Client: The target is a DUF4351 domain-containing protein from Desulfofundulus.

Target sequence: MQMTTSWYEKGRAEGRAKGRAEGRVEGKIEAKREVMCKYLARRFGVDSASVQDKVQQLTDMDSLDRVLEQLFAANTLEEARNII

Starting minibinder: SIEEEKEIFLQVIDFILDAIRERVGNPDEETKKKLDELLRKIAKEVRQAKDPQELKKALDKFAEIFKAFLQ

The predicted pose of the binder on its target:
Amino acid sequence: MQMTTSWYEKGRAEGRAKGRAEGRVEGKIEAKREVMCKYLARRFGVDSASVQDKVQQLTDMDSLDRVLEQLFAANTLEEARNII
Amino acid sequence: SIEEEKEIFLQVIDFILDAIRERVGNPDEETKKKLDELLRKIAKEVRQAKDPQELKKALDKFAEIFKAFLQ
Repeated sequence: MQMTTSWYEKGRAEGRAKGRAEGRVEGKIEAKREVMCKYLARRFGVDSASVQDKVQQLTDMDSLDRVLEQLFAANTLEEARNII
Repeated sequence: SIEEEKEIFLQVIDFILDAIRERVGNPDEETKKKLDELLRKIAKEVRQAKDPQELKKALDKFAEIFKAFLQ
């Protein structure tokens, strides 16, 4: 995105991700895990705790990204549990 | 609060877009334009949601579009 009206407000999102990522790739992974766990809690409630625990166990970017894509596409908690 | 939920969901959307961009690389201009329009509309609905019910509807729309994209 070149301006604030591009496909994903890249300037704003990149600034936040870059702030964590400038520390290392590990910081970027940690930020994704944290945000995804918050998302699961908000969407599926406390019953998603086991899914959240498994997200916290993902340690490489490729696995995390694949799981994030699948979890976001899940419509129910049972679907989310089956992905992990 | 609703505003915190919006922030979380916008961050998830950004992470998903980042992952797609990493995987696909540099898609053609037509694909970029279609994705940009769809995602901008969804992000606008997320920002404009006034209650958790409206926010959930916006997320359900994004999930449906994303499922189609995964196919």

Consultant: Every structure and binding effect here is computed, not measured.

Client: Does glycine in place of the binder's Ser1 favour binding or disfavour it?

Consultant: Neither, the prediction suggests. Neither residue keeps hold of the target from this end of the chain. Binder Arg21 gains contacts with the target's Trp7 and Gly11, to no evident benefit. The starting design remains the parent sequence, the best so far, on which each variant is built.

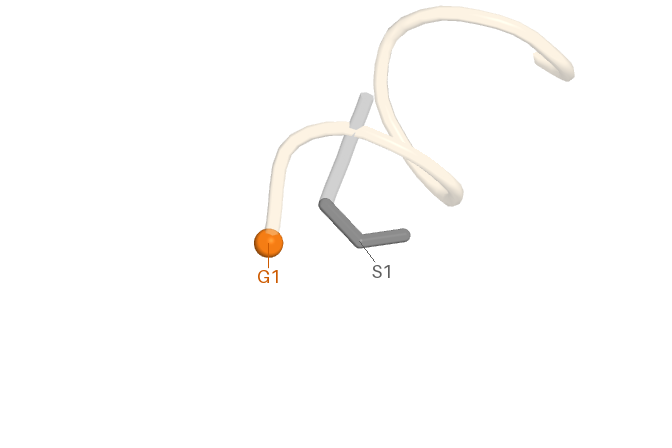
Glycine in place of binder Ser1, with the old residue gray and the new one orange; target residues, otherwise blue, are too distant to appear. The close-ups each come from a single predicted structure, whose polar contacts are dashed; some don't hold up in repeat predictions, and the text doesn't count them.

Client: How does the variant with glutamate in place of Arg23 compare with the parent sequence in affinity?

Consultant: It is predicted to fall far short. From a binder loop, Arg23 forms a salt bridge with the target's Glu69. The variant cannot be placed reliably on the target, so its contacts are unknown, but the charge reversal probably turns an attraction into a repulsion.

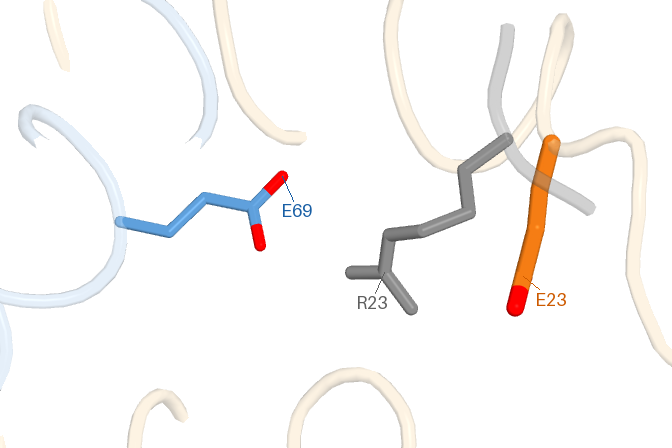
Glutamate in place of binder Arg23, overlaid on the parent's pose beside target Glu69.

Client: What does methionine in place of Leu59 do to the strength of the complex?

Consultant: Nothing notable is predicted. Leu59, in the binder's third helix, only grazes the target's Phe72, whereas methionine rests against it. The flexible, nonpolar chain seems to fit without adding much, so leucine stays.

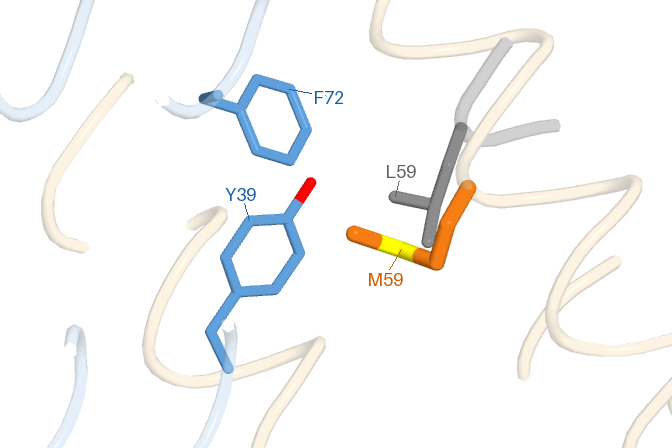
Methionine in place of binder Leu59, with target Tyr39 and Phe72.

Client: Is the variant with asparagine in place of Ile8, serine in place of Ile16 and tyrosine in place of Phe62 predicted to be the better binder?

Consultant: No, far worse, and no dependable bound arrangement emerges. In the parent's first helix, Ile8 lies against the target's Lys38, Tyr39 and Arg42, and Ile16 against its Leu68, Glu69 and Phe72. Binder Phe62 meets that same Phe72 from the third helix. Making all three more polar probably spoils the hydrophobic face, though no single substitution can be blamed.

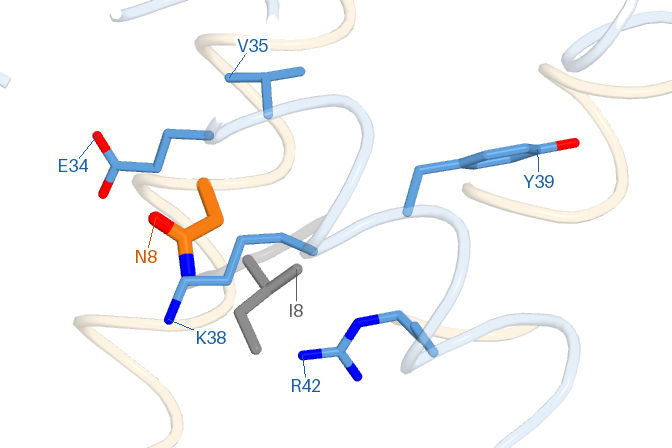
Asparagine in place of binder Ile8, with target Val35, Lys38, Tyr39 and Arg42.

Client: Does arginine in place of Glu7 give the binder better affinity than the parent sequence has?

Consultant: No, the computed affinity is about equal. Neither side chain makes lasting contact with the target from this first-helix position, which may be why reversing the charge matters so little here. Glu7 stays.

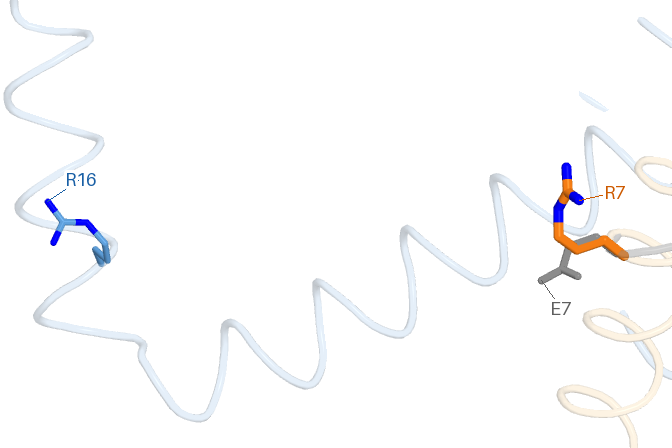
Arginine in place of binder Glu7, with target Arg16.

Client: Do phenylalanine in place of Glu5, methionine in place of Phe9 and leucine in place of Arg21 together favour binding or disfavour it?

Consultant: Neither, as modelled. All three lie in the binder's first helix. Position 5 gives up a salt bridge to the target's Arg42 and lays a ring against its Tyr39, Arg42 and Arg43. Met9 contacts the target's Tyr39 and Phe72, where Phe9 only brushes Tyr39, and position 21 has no stable contact either way. The added packing may simply offset the lost charge pair. None is carried forward.

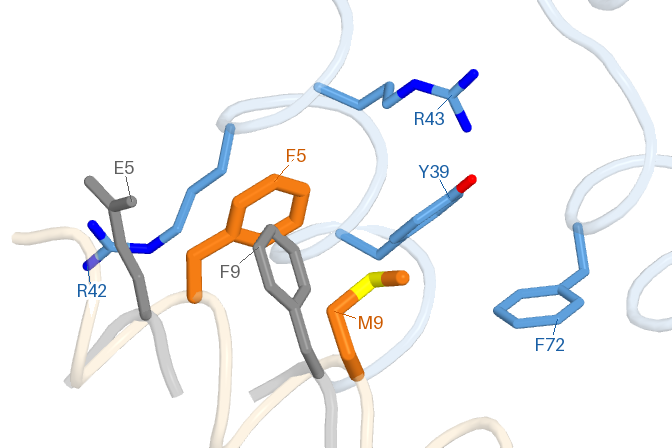
Phenylalanine in place of binder Glu5 and methionine in place of Phe9, with target Tyr39, Arg42, Arg43 and Phe72.

Client: How does aspartate in place of Glu5 compare with the parent sequence in affinity?

Consultant: It is predicted to outperform it, and this variant becomes the parent sequence. Both acids touch the target's Arg42 and form a salt bridge with it, while binder Phe62 loses its contact with target Phe72. The shorter side chain may give up less freedom in making the bridge, but the contacts alone do not explain the gain.

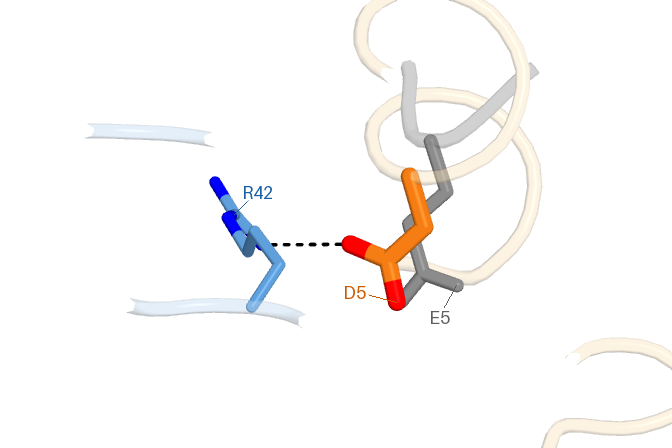
Aspartate in place of binder Glu5, with target Arg42.

Client: What does arginine in place of Lys67 do to the strength of the complex?

Consultant: It weakens the modelled complex, so lysine stays. Lys67, in the binder's third helix, leans on the target's Ala73 and pairs with its Glu79. Arginine loses that salt bridge and only skims the target's Ala73 and Asn75, and binder Ala63 also parts from Ala73. Despite the same charge and some new packing elsewhere, its broader tip seems to fit less well.

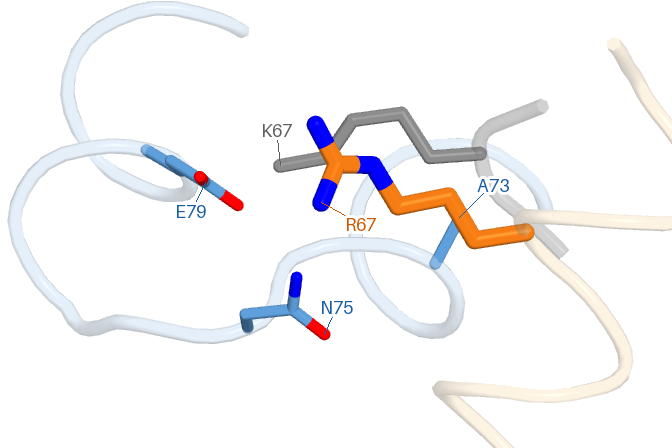
Arginine in place of binder Lys67, with target Ala73, Asn75 and Glu79.

Client: Is the variant with phenylalanine in place of Leu59 predicted to be the better binder?

Consultant: No, it is predicted worse. In the current parent, Leu59 touches the target's Arg43 and Phe72 and makes a backbone hydrogen bond to Arg43. Phenylalanine sits against the target's Tyr39 and Phe72 but lets go of Arg43. Other contacts rearrange too, with binder Ala63 and Phe66 both leaving target Ala73. The rigid ring may be harder to accommodate than leucine or methionine.

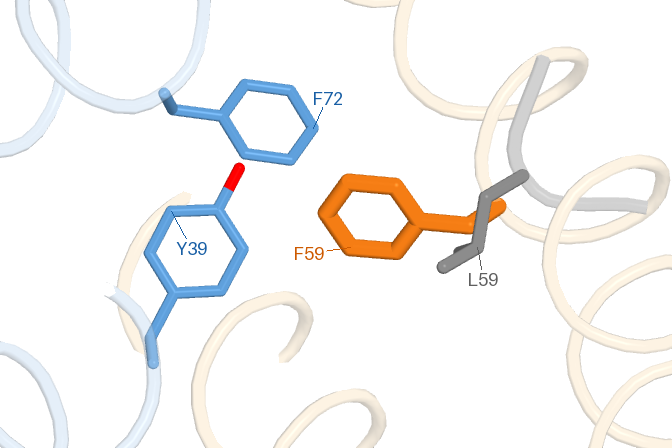
Phenylalanine in place of binder Leu59, with the parent overlaid on the new pose beside target Tyr39 and Phe72.

Client: Does alanine in place of Val12 give better affinity than the parent sequence has?

Consultant: Yes, better predicted affinity, and Ala12 joins Asp5 in the parent sequence. Val12, in the binder's first helix, contacts the target's Tyr39 and Phe72. Alanine keeps only Tyr39, but binder Ile13 now reaches target Phe72, and binder Phe15 reaches target Ala31. A smaller side chain plausibly lets its neighbours settle closer.

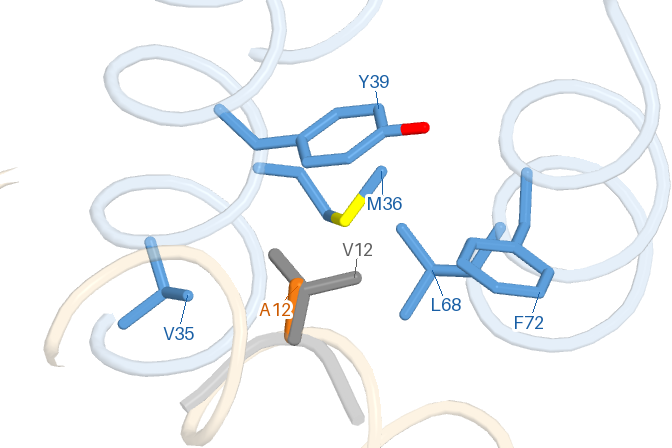
Alanine in place of binder Val12, with target Val35, Met36, Tyr39, Leu68 and Phe72.

Client: Do arginine in place of Lys6, serine in place of Ala19 and alanine in place of Ile20 favour binding or disfavour it?

Consultant: They are predicted to disfavour it strongly. All are in the binder's first helix, where position 6 has no firm target contact either way. Ala19 touches the target's Asp65 and Glu69; serine keeps only Glu69, adding a hydrogen bond to it. Binder Ile20 also rests on Glu69, which alanine scarcely reaches. Losing that bulk could be costly, but this variant cannot separate the three effects.

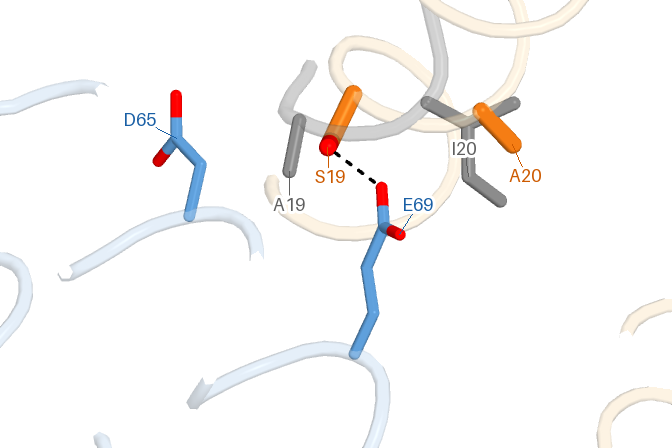
Serine in place of binder Ala19 and alanine in place of Ile20, with target Asp65 and Glu69.

Client: How does affinity compare with the parent sequence's when there is leucine in place of Phe15, serine in place of Ala19 and glutamate in place of Gln48?

Consultant: It falls short in the prediction. In the binder's first helix, Phe15 covers the target's Ala31, Lys32 and Val35, and leucine trades Ala31 for Leu68. Ser19 hydrogen-bonds to target Glu69 but loses alanine's packing, and binder Ile20 slips off Glu69. Position 48, in the second helix, holds no target contact before or after. The lost ring or the altered packing near Glu69 could be responsible.

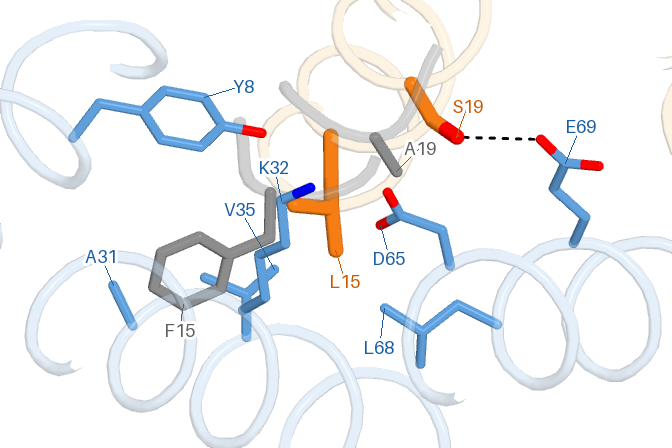
Leucine in place of binder Phe15 and serine in place of Ala19, with target Ala31, Lys32, Val35, Asp65, Leu68 and Glu69.

Client: What do serine in place of Ala19, leucine in place of Ile42 and arginine in place of Glu64 do to the strength of the complex?

Consultant: They are predicted to strengthen it, and all three enter the parent sequence. This time Ser19 leaves the target's Glu69 and hydrogen-bonds to its Asp65. Leu42, in the binder's second helix, touches target Phe72 as isoleucine does. Arg64, in the third, loses glutamate's hydrogen bond to target Asn75. Binder Ala12 moves from target Tyr39 to Phe72, and binder Phe62 joins it there. The new bond or the fuller enclosure of Phe72 may help, but the credit belongs to the set.

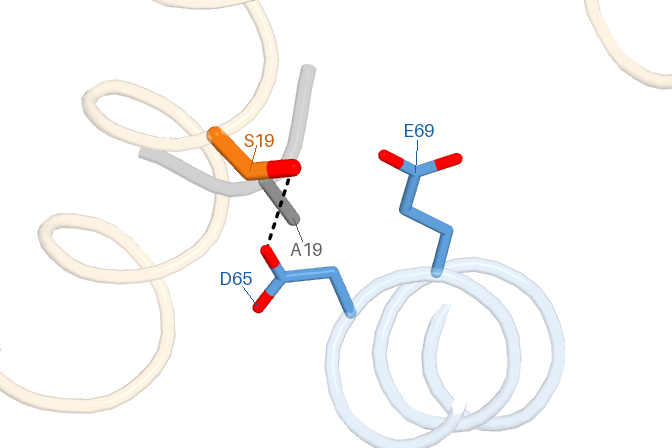
Serine in place of binder Ala19, with target Asp65 and Glu69.

Client: Is the variant with valine in place of Ile8 predicted to be the better binder?

Consultant: No, it is predicted comparable, so Ile8 stays. Valine reaches the same target residues, Lys38, Tyr39 and Arg42. A branched, nonpolar side chain one carbon smaller apparently does the same job.

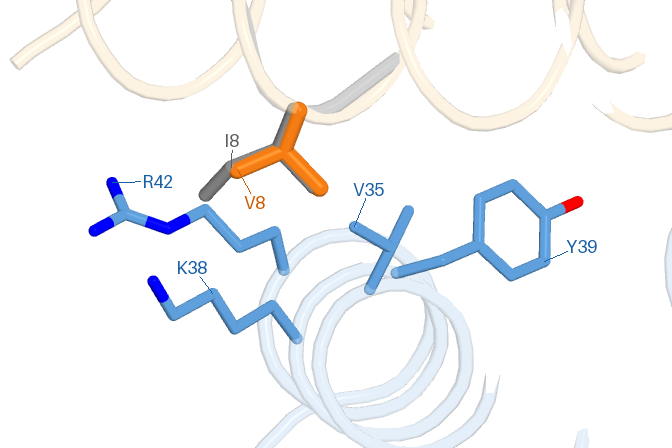
Valine in place of binder Ile8, with target Val35, Lys38, Tyr39 and Arg42.

Client: Does alanine in place of Ile20, on its own, give better affinity than the parent sequence has?

Consultant: No, the computed affinity is far poorer. In this parent Ile20 only grazes the target's Glu69. Alanine makes a backbone hydrogen bond to it, while binder Ala12 loses target Phe72. Those changes hardly explain so large a drop; isoleucine may brace the binder's own fold. The result suggests that this substitution also hurts the earlier triple variant containing it.

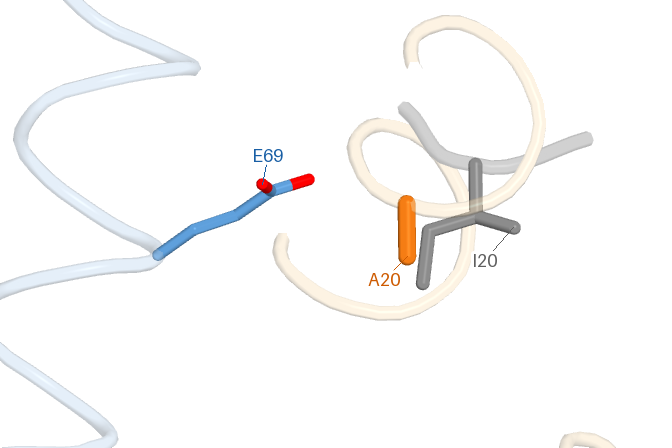
Alanine in place of binder Ile20, with target Glu69.

Client: Does lysine in place of Phe66 favour binding or disfavour it?

Consultant: It heavily disfavours predicted binding. From the binder's third helix, Phe66 spans the target's Glu69, Phe72 and Ala73. Lysine stays against Glu69 and hydrogen-bonds to its backbone, but loses the other two. A charged chain seems a poor replacement for a ring over this largely nonpolar patch, even with an acid nearby.

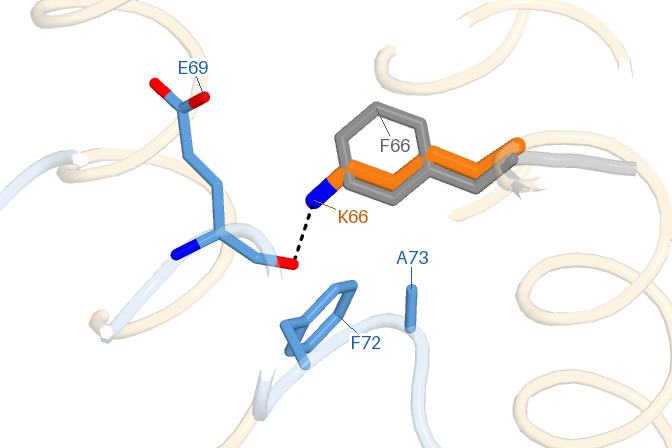
Lysine in place of binder Phe66, with target Glu69, Phe72 and Ala73.

Client: How does the variant with tyrosine in place of Leu59 compare with the parent sequence in affinity?

Consultant: It is expected to fall far below it. Leu59 here rests on the target's Arg43. Tyrosine adds contact with target Tyr39, but the binder shifts position and its Phe9 loses target Arg42. As with phenylalanine, an aromatic ring may crowd this site, and the hydroxyl could add to the strain.

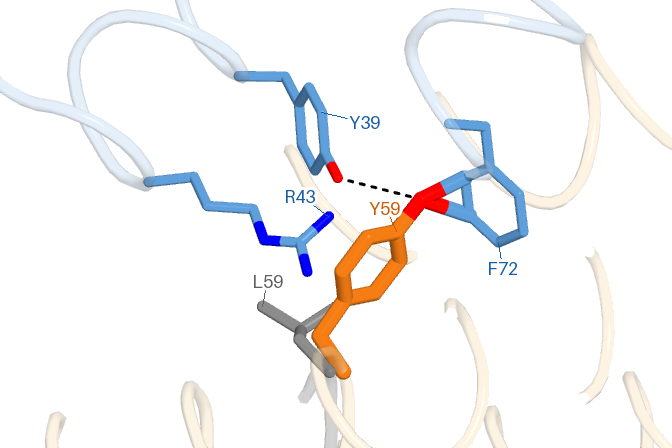
Tyrosine in place of binder Leu59, with the parent overlaid on the new pose beside target Tyr39, Arg43 and Phe72.

Client: What does asparagine in place of Ser19 do to the strength of the complex?

Consultant: Nothing notable in the prediction, so serine stays. Asparagine keeps the packing and hydrogen bond with the target's Asp65 and adds a bond to its Lys32. That extra bond may do little more than replace one with water.

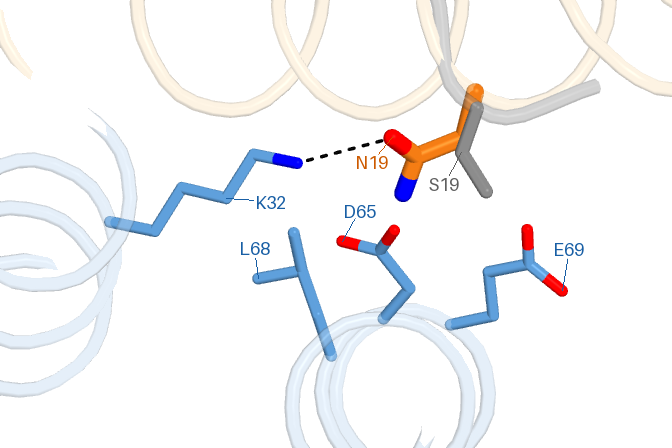
Asparagine in place of binder Ser19, with target Lys32, Asp65, Leu68 and Glu69.

Client: Which design comes out best overall?

Consultant: The one carrying Asp5, Ala12, Ser19, Leu42 and Arg64. It is predicted to bind far better than the starting design, and its interface is modelled with confidence.

Final sequence: SIEEDKEIFLQAIDFILDSIRERVGNPDEETKKKLDELLRKLAKEVRQAKDPQELKKALDKFARIFKAFLQ

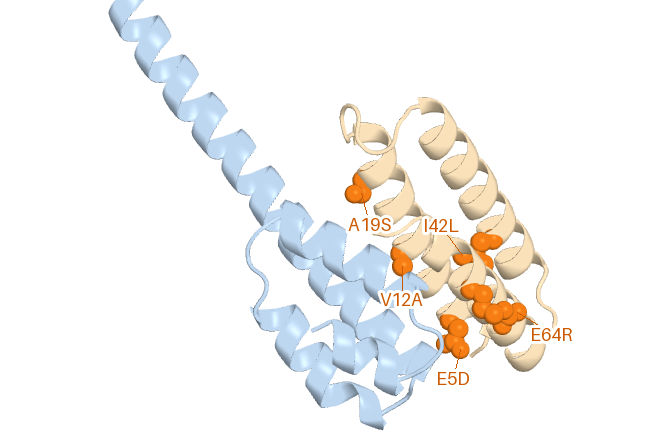
The whole final complex, with the target pale blue, the binder pale orange and side chains that differ from the start as orange spheres.

Client: What does this target want from a binder?

Consultant: The predictions favour a nonpolar surround for the target's Phe72, supplied by binder Ala12, Ile13, Ile16, Leu42, Phe62 and Phe66. Binder Ile8, Phe9, Gln11 and Phe15 cover the target's helical stretch from Ala31 to Arg42. Size matters: alanine beats valine at binder position 12, isoleucine or valine serves at 8, and isoleucine at 20 and phenylalanine at 66 are worth keeping.

Around that face they favour matched polar partners: binder Asp5 with target Arg42, Arg23 with target Glu69, Asp60 with target Arg43, Lys67 with target Glu79, and serine or asparagine at 19 with target Asp65. In the binder, they argue against glutamate at 23, aromatic rings at 59, alanine at 20, lysine at 66, arginine at 67, and making positions 8, 16 and 62 more polar together.